# Designing a minibinder against SecB

A phenylalanine on a helix, facing the binder near an exposed strand edge, marks this site on the preprotein translocase subunit SecB from Bacteroidota. All structures and outcomes here come from prediction, and no binding has been measured.

Target sequence: MENNKNNLESGFKINNLLLLESTFSRVINVTFDNPEVVQNIDVDVNVSVNENTVVVTEEIKYNQTFNEIQEVSAIIKMVGVFEKFGDSELDLENFGNINGAAIIFPYIREHLTNLTSKAGLGLIIIPPFNFTKKEK

Starting binder, 70 residues: DDDDDGRTRSVRVRVTLVPGPGDDDDDEWYIADVEVDIDDDDGGDDDAVIFLLLMQVLFIASLFRRYRRR

Structure prediction before any mutation:
């Protein structure tokens, strides 16, 4: 029998972490450095609590427009399923909104970083050096 | 049907960013609008959740900033 120290034996485990949606698109020629460019970024966190289970869904929507044309768009949605164990007085709703969202975000960040890197956005891209093409 | 799924809560933060004047530093983005929508509750630390999500938005914005290293 394990000792029954309250907070020391209570906690959360992540039962599941899933990517529910990943959409990304950009046009070939994205407009930069123009005052008519607008970015809209939405972060939506939904928390459902049932007994000792906390389901946290985090959705990020990105939209970049120029002259009413959507030039970059992304939607990433992930869900984390957490389960409380032990008898602590943890506030499950508060856990979901803060800790759950904070736990999910690095995975969304990693996914977005991968997408934006492949799309030539947001990263320092080393200029191509071409040792065989020196006429430009 | 006041607890059919236990308890649920949604917090949404939307930020609209526009480019700054861009003289010497073209990477600056200015917040033009912030909308916060909290569905059906003030349970817990609304200010903390909003702050967390705003920090996430700002971080995401940095992933989509212009790259102009040529």
């Amino acid at each position: 029998m394990e000792n029954n120290k309250n907070n020391l034996e209570s906690g959360f485990k992540i039962n599941n972490l899933l990517l529910l949606e990943s959409t990304f698109s950009r046009v070939i020629n994205v407009t930069f450095d123009n005052p008519e460019v607008v970015q809209n970024i939405d972060v939506d966190v939904n928390v459902s609590v049932n007994e000792n289970t906390v389901v946290v869904t985090e959705e990020i929507k990105y939209n970049q427009t120029f002259n009413e044309i959507q030039e970059v768009s992304a939607i990433i949605k992930m869900v984390g399923v957490f389960e409380k164990f032990g008898d602590s007085e943890l506030d499950l709703e508060n856990f979901g909104n803060i800790n759950g969202a904070a736990i999910i975000f690095p995975y969304i960040r990693e996914h977005l970083t991968n997408l934006t890197s492949k799309a030539g956005l947001g990263l320092i891209i080393i200029p191509p050096f071409n040792f065989t093409k020196k006429e430009k | 049907d006041d607890d059919d799924d236990g308890r649920t809560r949604s917090v949404r933060v939307r930020v609209t960013l526009v480019p700054g004047p861009g003289d010497d530093d073209d990477d600056e983005w200015y917040i033009a609008d912030v909308e916060v929508d909290i569905d059906d509750d003030d349970g817990g630390d609304d200010d903390a959740v909003i702050f967390l999500l705003l920090m996430q938005v700002l971080f995401i914005a940095s992933l989509f900033r212009r790259y102009r290293r040529r």

The binder's first strand pairs with the target's strand from Gln39 to Val49, while its helix lies against that phenylalanine, Phe105. Each variant carries swaps in the binder and is compared with the reference, the best design so far.

## Val15Ala

What does a smaller side chain do on the binder's first strand? The predicted effect is neutral. Alanine keeps valine's backbone hydrogen bond to target Ile41, which plausibly matters more than the side chain.

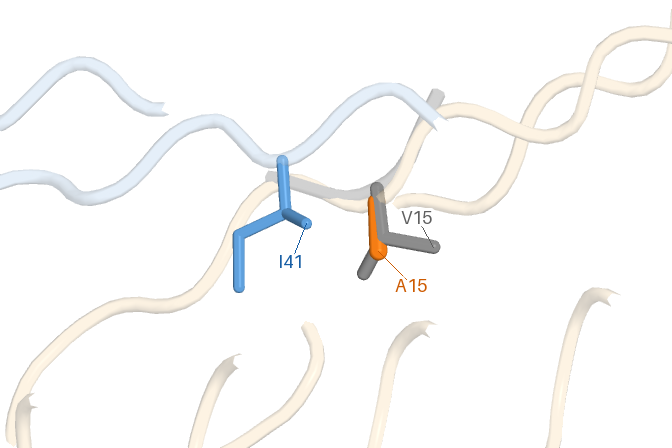
Val15Ala beside target Ile41, with the old side chain gray, the new one orange and target residues blue. The close-ups each come from a single predicted structure, whose polar contacts are dashed; the text counts only contacts that most of the models share.

## Leu17Phe, Leu53Ala and Phe64Met

How does one strand swap fare alongside two in the helix? The calculation has no preference, although the pose shifts. Phe17 keeps its backbone bond to target Gln39 but packs against Ile41 instead. Ala53 gives up target Val43 and Val45, and Met64 leaves the pocket around target Tyr62 for Gln39 and Ile41. New contacts, including a salt bridge from binder Arg9 to target Glu93, may compensate.

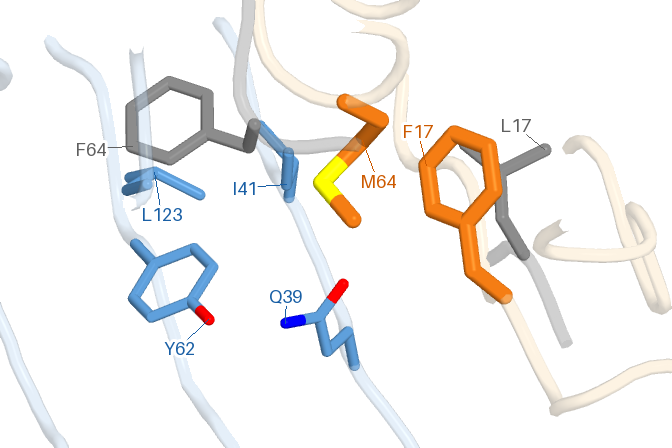
Phe64Met and Leu17Phe with target Gln39, Ile41, Tyr62 and Leu123, the old binder overlaid on the new pose.

## Val49Leu

What follows from a longer side chain early in the binder's helix? No real change is expected. Valine rests against target Asn97 and Ile98, whereas leucine touches only Asn97.

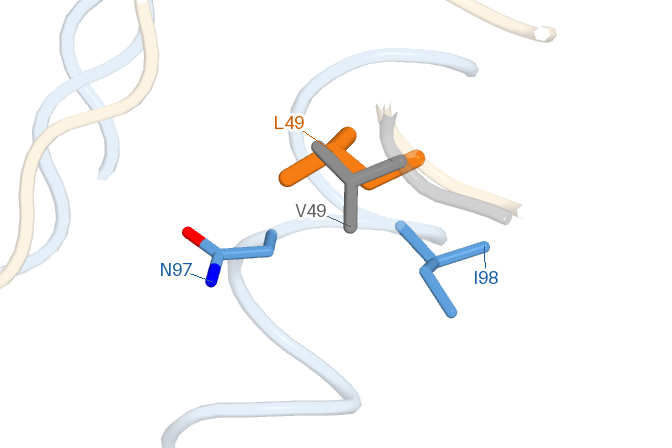
Val49Leu with target Asn97 and Ile98.

## Val49Ala

And a shorter one? Again the predicted effect is neutral. Alanine only grazes target Asn97 and Ile98, while binder Leu52 picks up target Ala101. With both sizes tolerated, this position appears to contribute little.

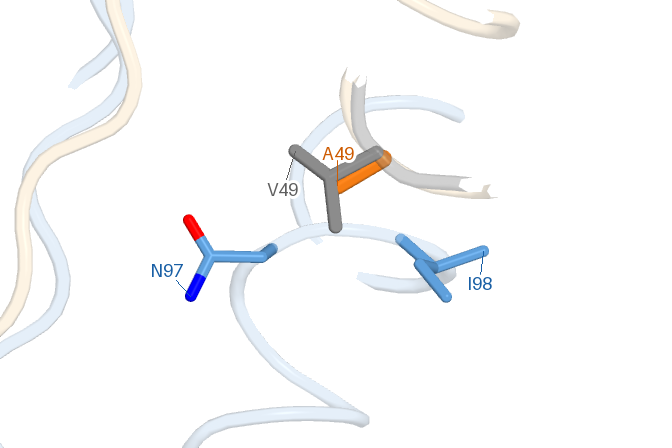
Val49Ala with target Asn97 and Ile98.

## Arg65Tyr

What happens when a ring replaces a charge just past the binder's helix? The variant is expected to bind about as well. Arginine makes a backbone hydrogen bond to target Gly122, while tyrosine merely brushes Gly122 and Leu123, so that bond seems dispensable.

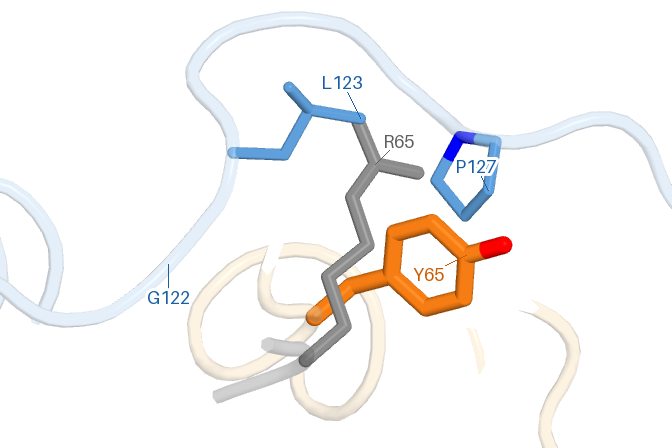
Arg65Tyr with target Gly122, Leu123 and Pro127.

## Val13His, Trp29Leu and Phe64Leu

What comes of changing both strands and the helix together? The calculation strongly disfavors it and cannot place the binder with confidence. In the reference, Val13 pairs with target Val43, Trp29 covers target Val37 and Gln39, and Phe64 sits among target Tyr62, Val72, Leu112, Thr116 and Leu121. Losing two large rings while adding a polar one may disrupt packing, but no single swap can be blamed.

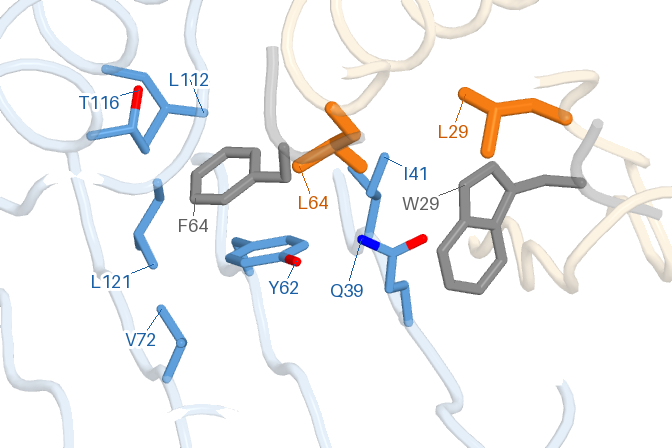
Phe64Leu and Trp29Leu with target residues including Gln39, Tyr62, Val72 and Leu112.

## Phe64Met

How does methionine fare alone at the end of the helix? Neither gain nor loss is predicted. It keeps target Tyr62, Thr116 and Leu121, though not Val72 or Leu112. A long, flexible hydrophobic side chain can apparently stand in for the ring.

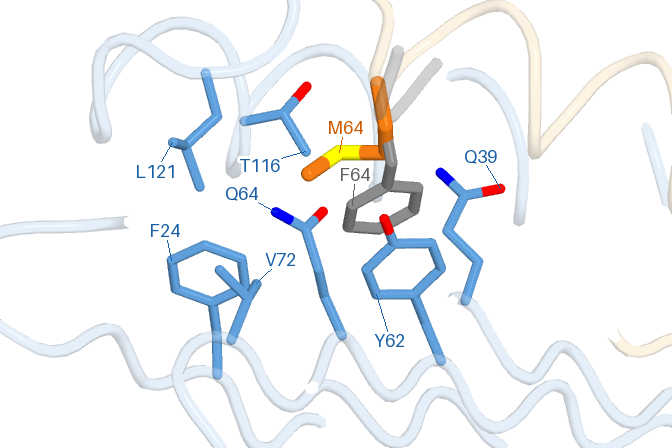
Phe64Met with target residues including Tyr62, Val72, Thr116 and Leu121.

## Arg14Asn, Leu17Ser and Phe64Gln

What do polar, uncharged residues do at these strand and helix positions? The result is a large predicted loss, with a shifted pose. Asn14 hydrogen-bonds to target Asn40 and Asp42 but lacks arginine's salt bridge to Asp42. Ser17 retains target Gln39, while Gln64 finds no stable partner. An amide probably suits the largely hydrophobic pocket poorly, though the lost charge could also matter.

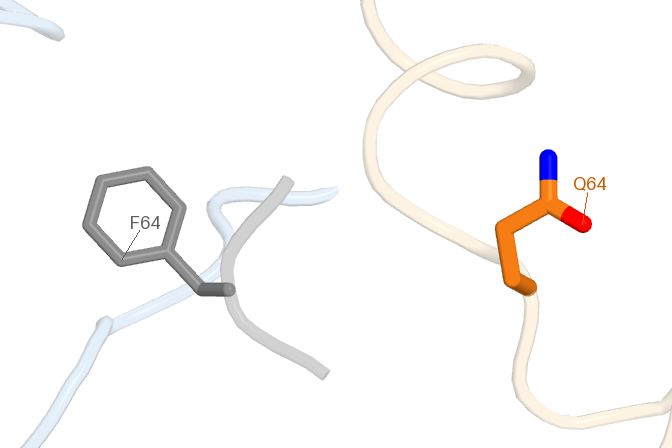
Phe64Gln, with the old binder overlaid on the new pose and no target residue close enough to draw.

## Leu17Ser

What does this strand swap do by itself? It is expected to help, and the variant becomes the reference. Like leucine, serine touches target Gln39 and bonds to its backbone, and binder Trp29 now also reaches target Gln64. A small polar residue may suit these glutamine surroundings. The preceding loss therefore probably arises from the other swaps.

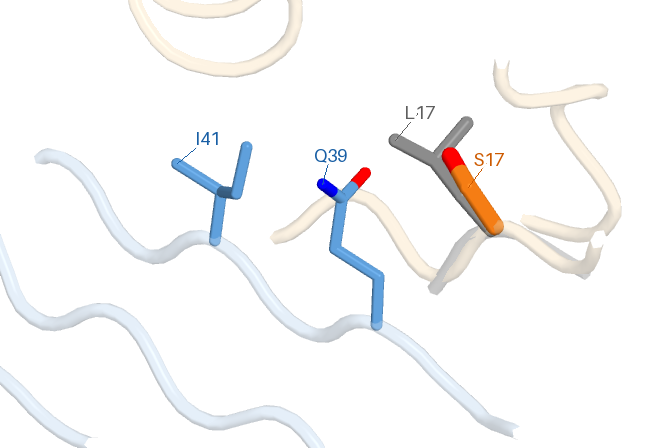
Leu17Ser with target Gln39 and Ile41.

## Arg65Ile

How does a branched hydrophobic residue fare just past the helix? The predicted effect is negative. Isoleucine loses the backbone bond to target Gly122, and binder Trp29 loses target Gln64. Tyrosine dropped the same bond harmlessly, so the cause may instead be branching next to the backbone, which restricts a loop's shape.

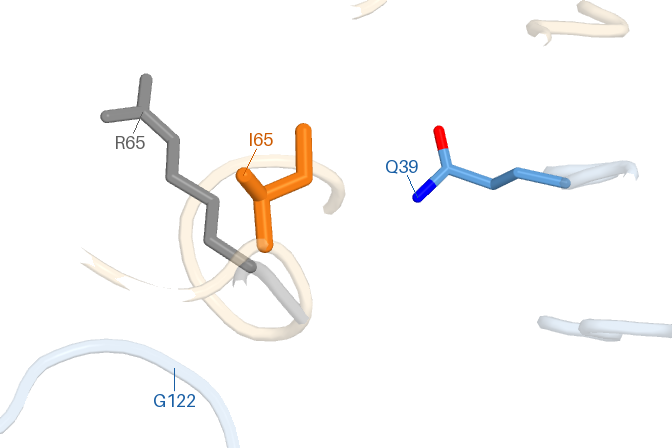
Arg65Ile with target Gln39 and Gly122.

## Ile60Val

What does removing one carbon from the binder's helix do? It is expected to make little difference. Valine keeps isoleucine's contacts with the target's Ile41, Ile60, Phe105 and Leu112, apparently filling this hydrophobic hollow well enough.

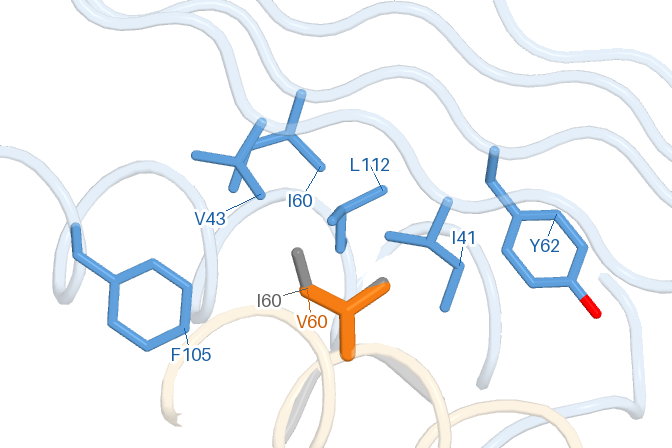
Binder Ile60Val with target residues including Ile41, Ile60, Phe105 and Leu112.

## Ile60Trp

And a much larger residue there? This variant is expected to be a far weaker binder. Tryptophan contacts only target Phe105 and Arg109, the pose shifts, and binder Leu63 loses target Leu112 and Thr113. The ring is probably too bulky for the hollow.

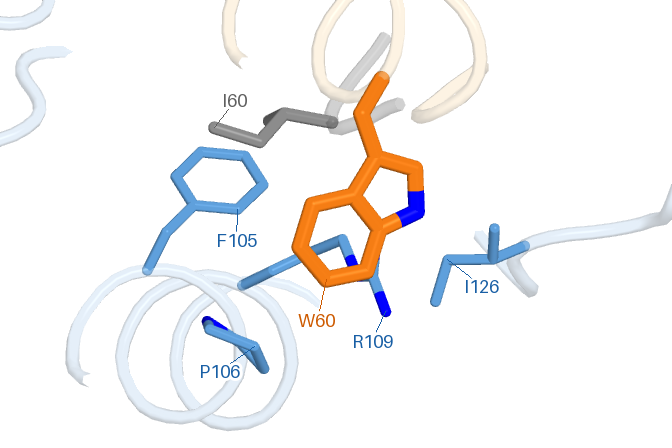
Binder Ile60Trp with target Phe105, Pro106, Arg109 and Ile126, the old binder overlaid on the new pose.

## Arg7Met, Leu53Thr and Phe64Val

How does a loop swap combine with two smaller helix residues? The predicted effect is strongly negative, and the binder moves. Met7 makes a backbone bond to target Val49, which arginine hardly touches in this reference. However, Thr53 loses target Val43 and Val45, and Val64 leaves the Tyr62 pocket. An earlier variant tolerates alanine at 53, so suspicion leans toward Phe64Val, without proof.

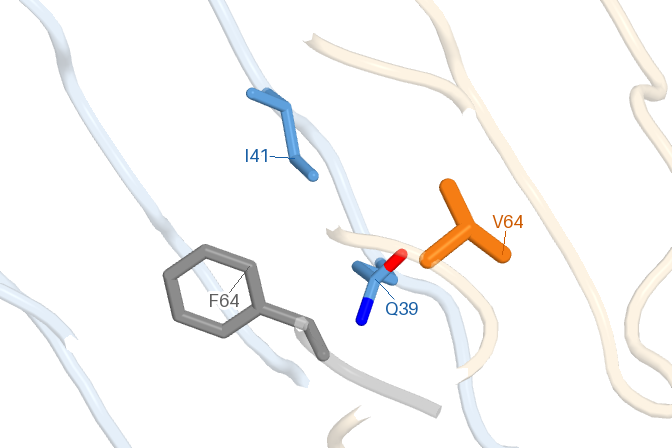
Phe64Val with target Gln39 and Ile41, the old binder overlaid on the new pose.

## Arg9Lys, Ser10Asn and Tyr67Arg

What results from two strand swaps and one in the binder's tail? The calculation favors them, and all three join Leu17Ser in the reference. Lys9 keeps the backbone bond to target Val47 but leaves Glu93. Asn10 bonds to the backbone of target Val45, where serine bonds to Asn46. Arg67 trades tyrosine's packing on target Ile124 for hydrogen bonds to the backbone of Ser117, Leu121 and Leu123. Arginine suits the exposed carbonyls where a helix ends, making this a plausible source of the gain, though it is never tested alone.

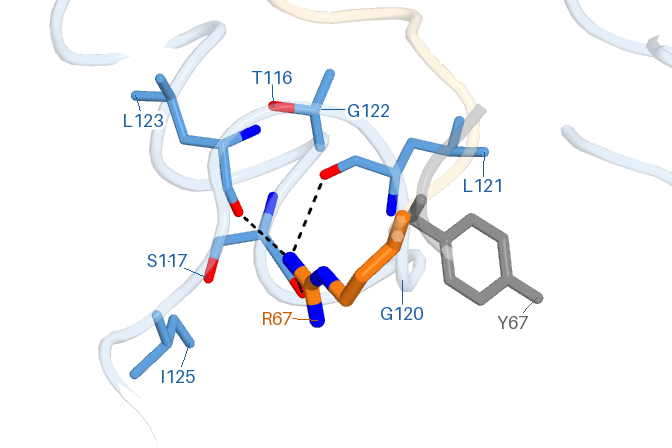
Tyr67Arg with target residues including Ser117, Gly120, Leu121 and Leu123.

## Val11Ala, Val15Ile and Ser17Gln

What happens when side chains are resized along the first strand? The combination is expected to hurt. All three keep their backbone bonds, Ile15 adds packing on target Ile41, and Gln17 adds a hydrogen bond to target Gln39. Yet binder Trp29, Leu53 and Leu63 lose target Gln64, Val43 and Thr113, respectively. Local additions may cost fit elsewhere, but the contacts do not single out a cause.

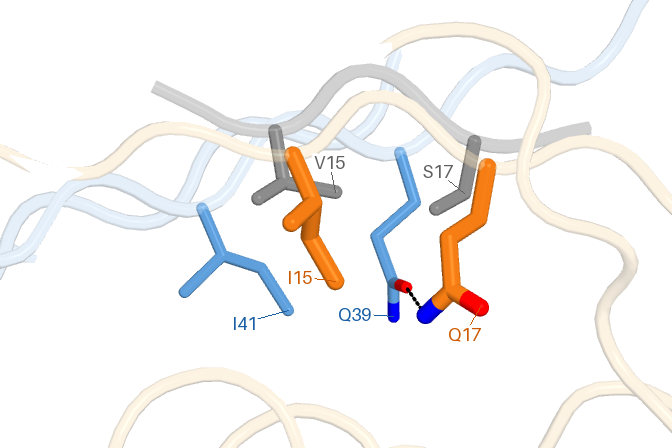
Ser17Gln and Val15Ile with target Gln39 and Ile41.

## Val11Ala, Ile60Ser and Arg66Met

How do these strand, helix and tail swaps fare together? A large loss is predicted, along with a changed pose. Ala11 still pairs with target Val45, but Ser60 leaves the hollow and only skims target Phe105. Met66 loses arginine's packing on target Phe32 and its salt bridge to Asp33. A small polar residue seems ill suited to the hollow, although the other swaps may share responsibility.

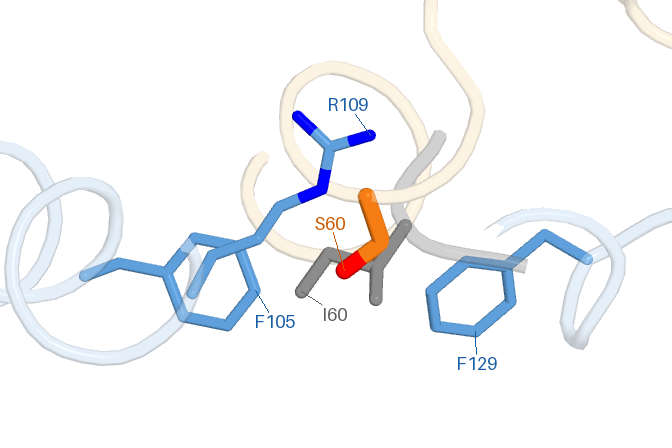
Binder Ile60Ser with target Phe105, Arg109 and Phe129, the old binder overlaid on the new pose.

## What SecB asks of a binder

The best design carries Arg9Lys, Ser10Asn, Leu17Ser and Tyr67Arg. It is expected to be a much stronger binder than the start, and its interface is modelled with confidence.

Final binder: DDDDDGRTKNVRVRVTSVPGPGDDDDDEWYIADVEVDIDDDDGGDDDAVIFLLLMQVLFIASLFRRRRRR

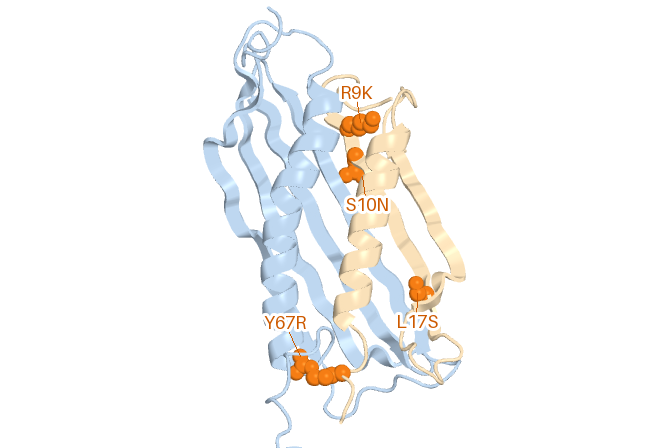
The final complex, with the target pale blue, the binder pale orange and side chains that differ from the start as orange spheres.

The predictions favor a binder whose residues 7 to 17 pair through the backbone with the target's exposed strand, with a small polar serine at 17. The preferred design also keeps binder Arg14 against target Asp42 and Trp29 over target Val37 and Gln39, though neither is tested alone.

On the binder's helix, they favor isoleucine or valine at 60, beside target Phe105, and phenylalanine or methionine at 64, beside target Tyr62. Position 49 is forgiving. In the tail, the favored arrangement has Arg66 at target Asp33 and Arg67 reaching the backbone around target Leu121.

The calculation disfavors tryptophan at binder position 60 and isoleucine at 65. Serine at 60 and leucine, valine or glutamine at 64 also look best avoided, although that evidence comes only from combined swaps.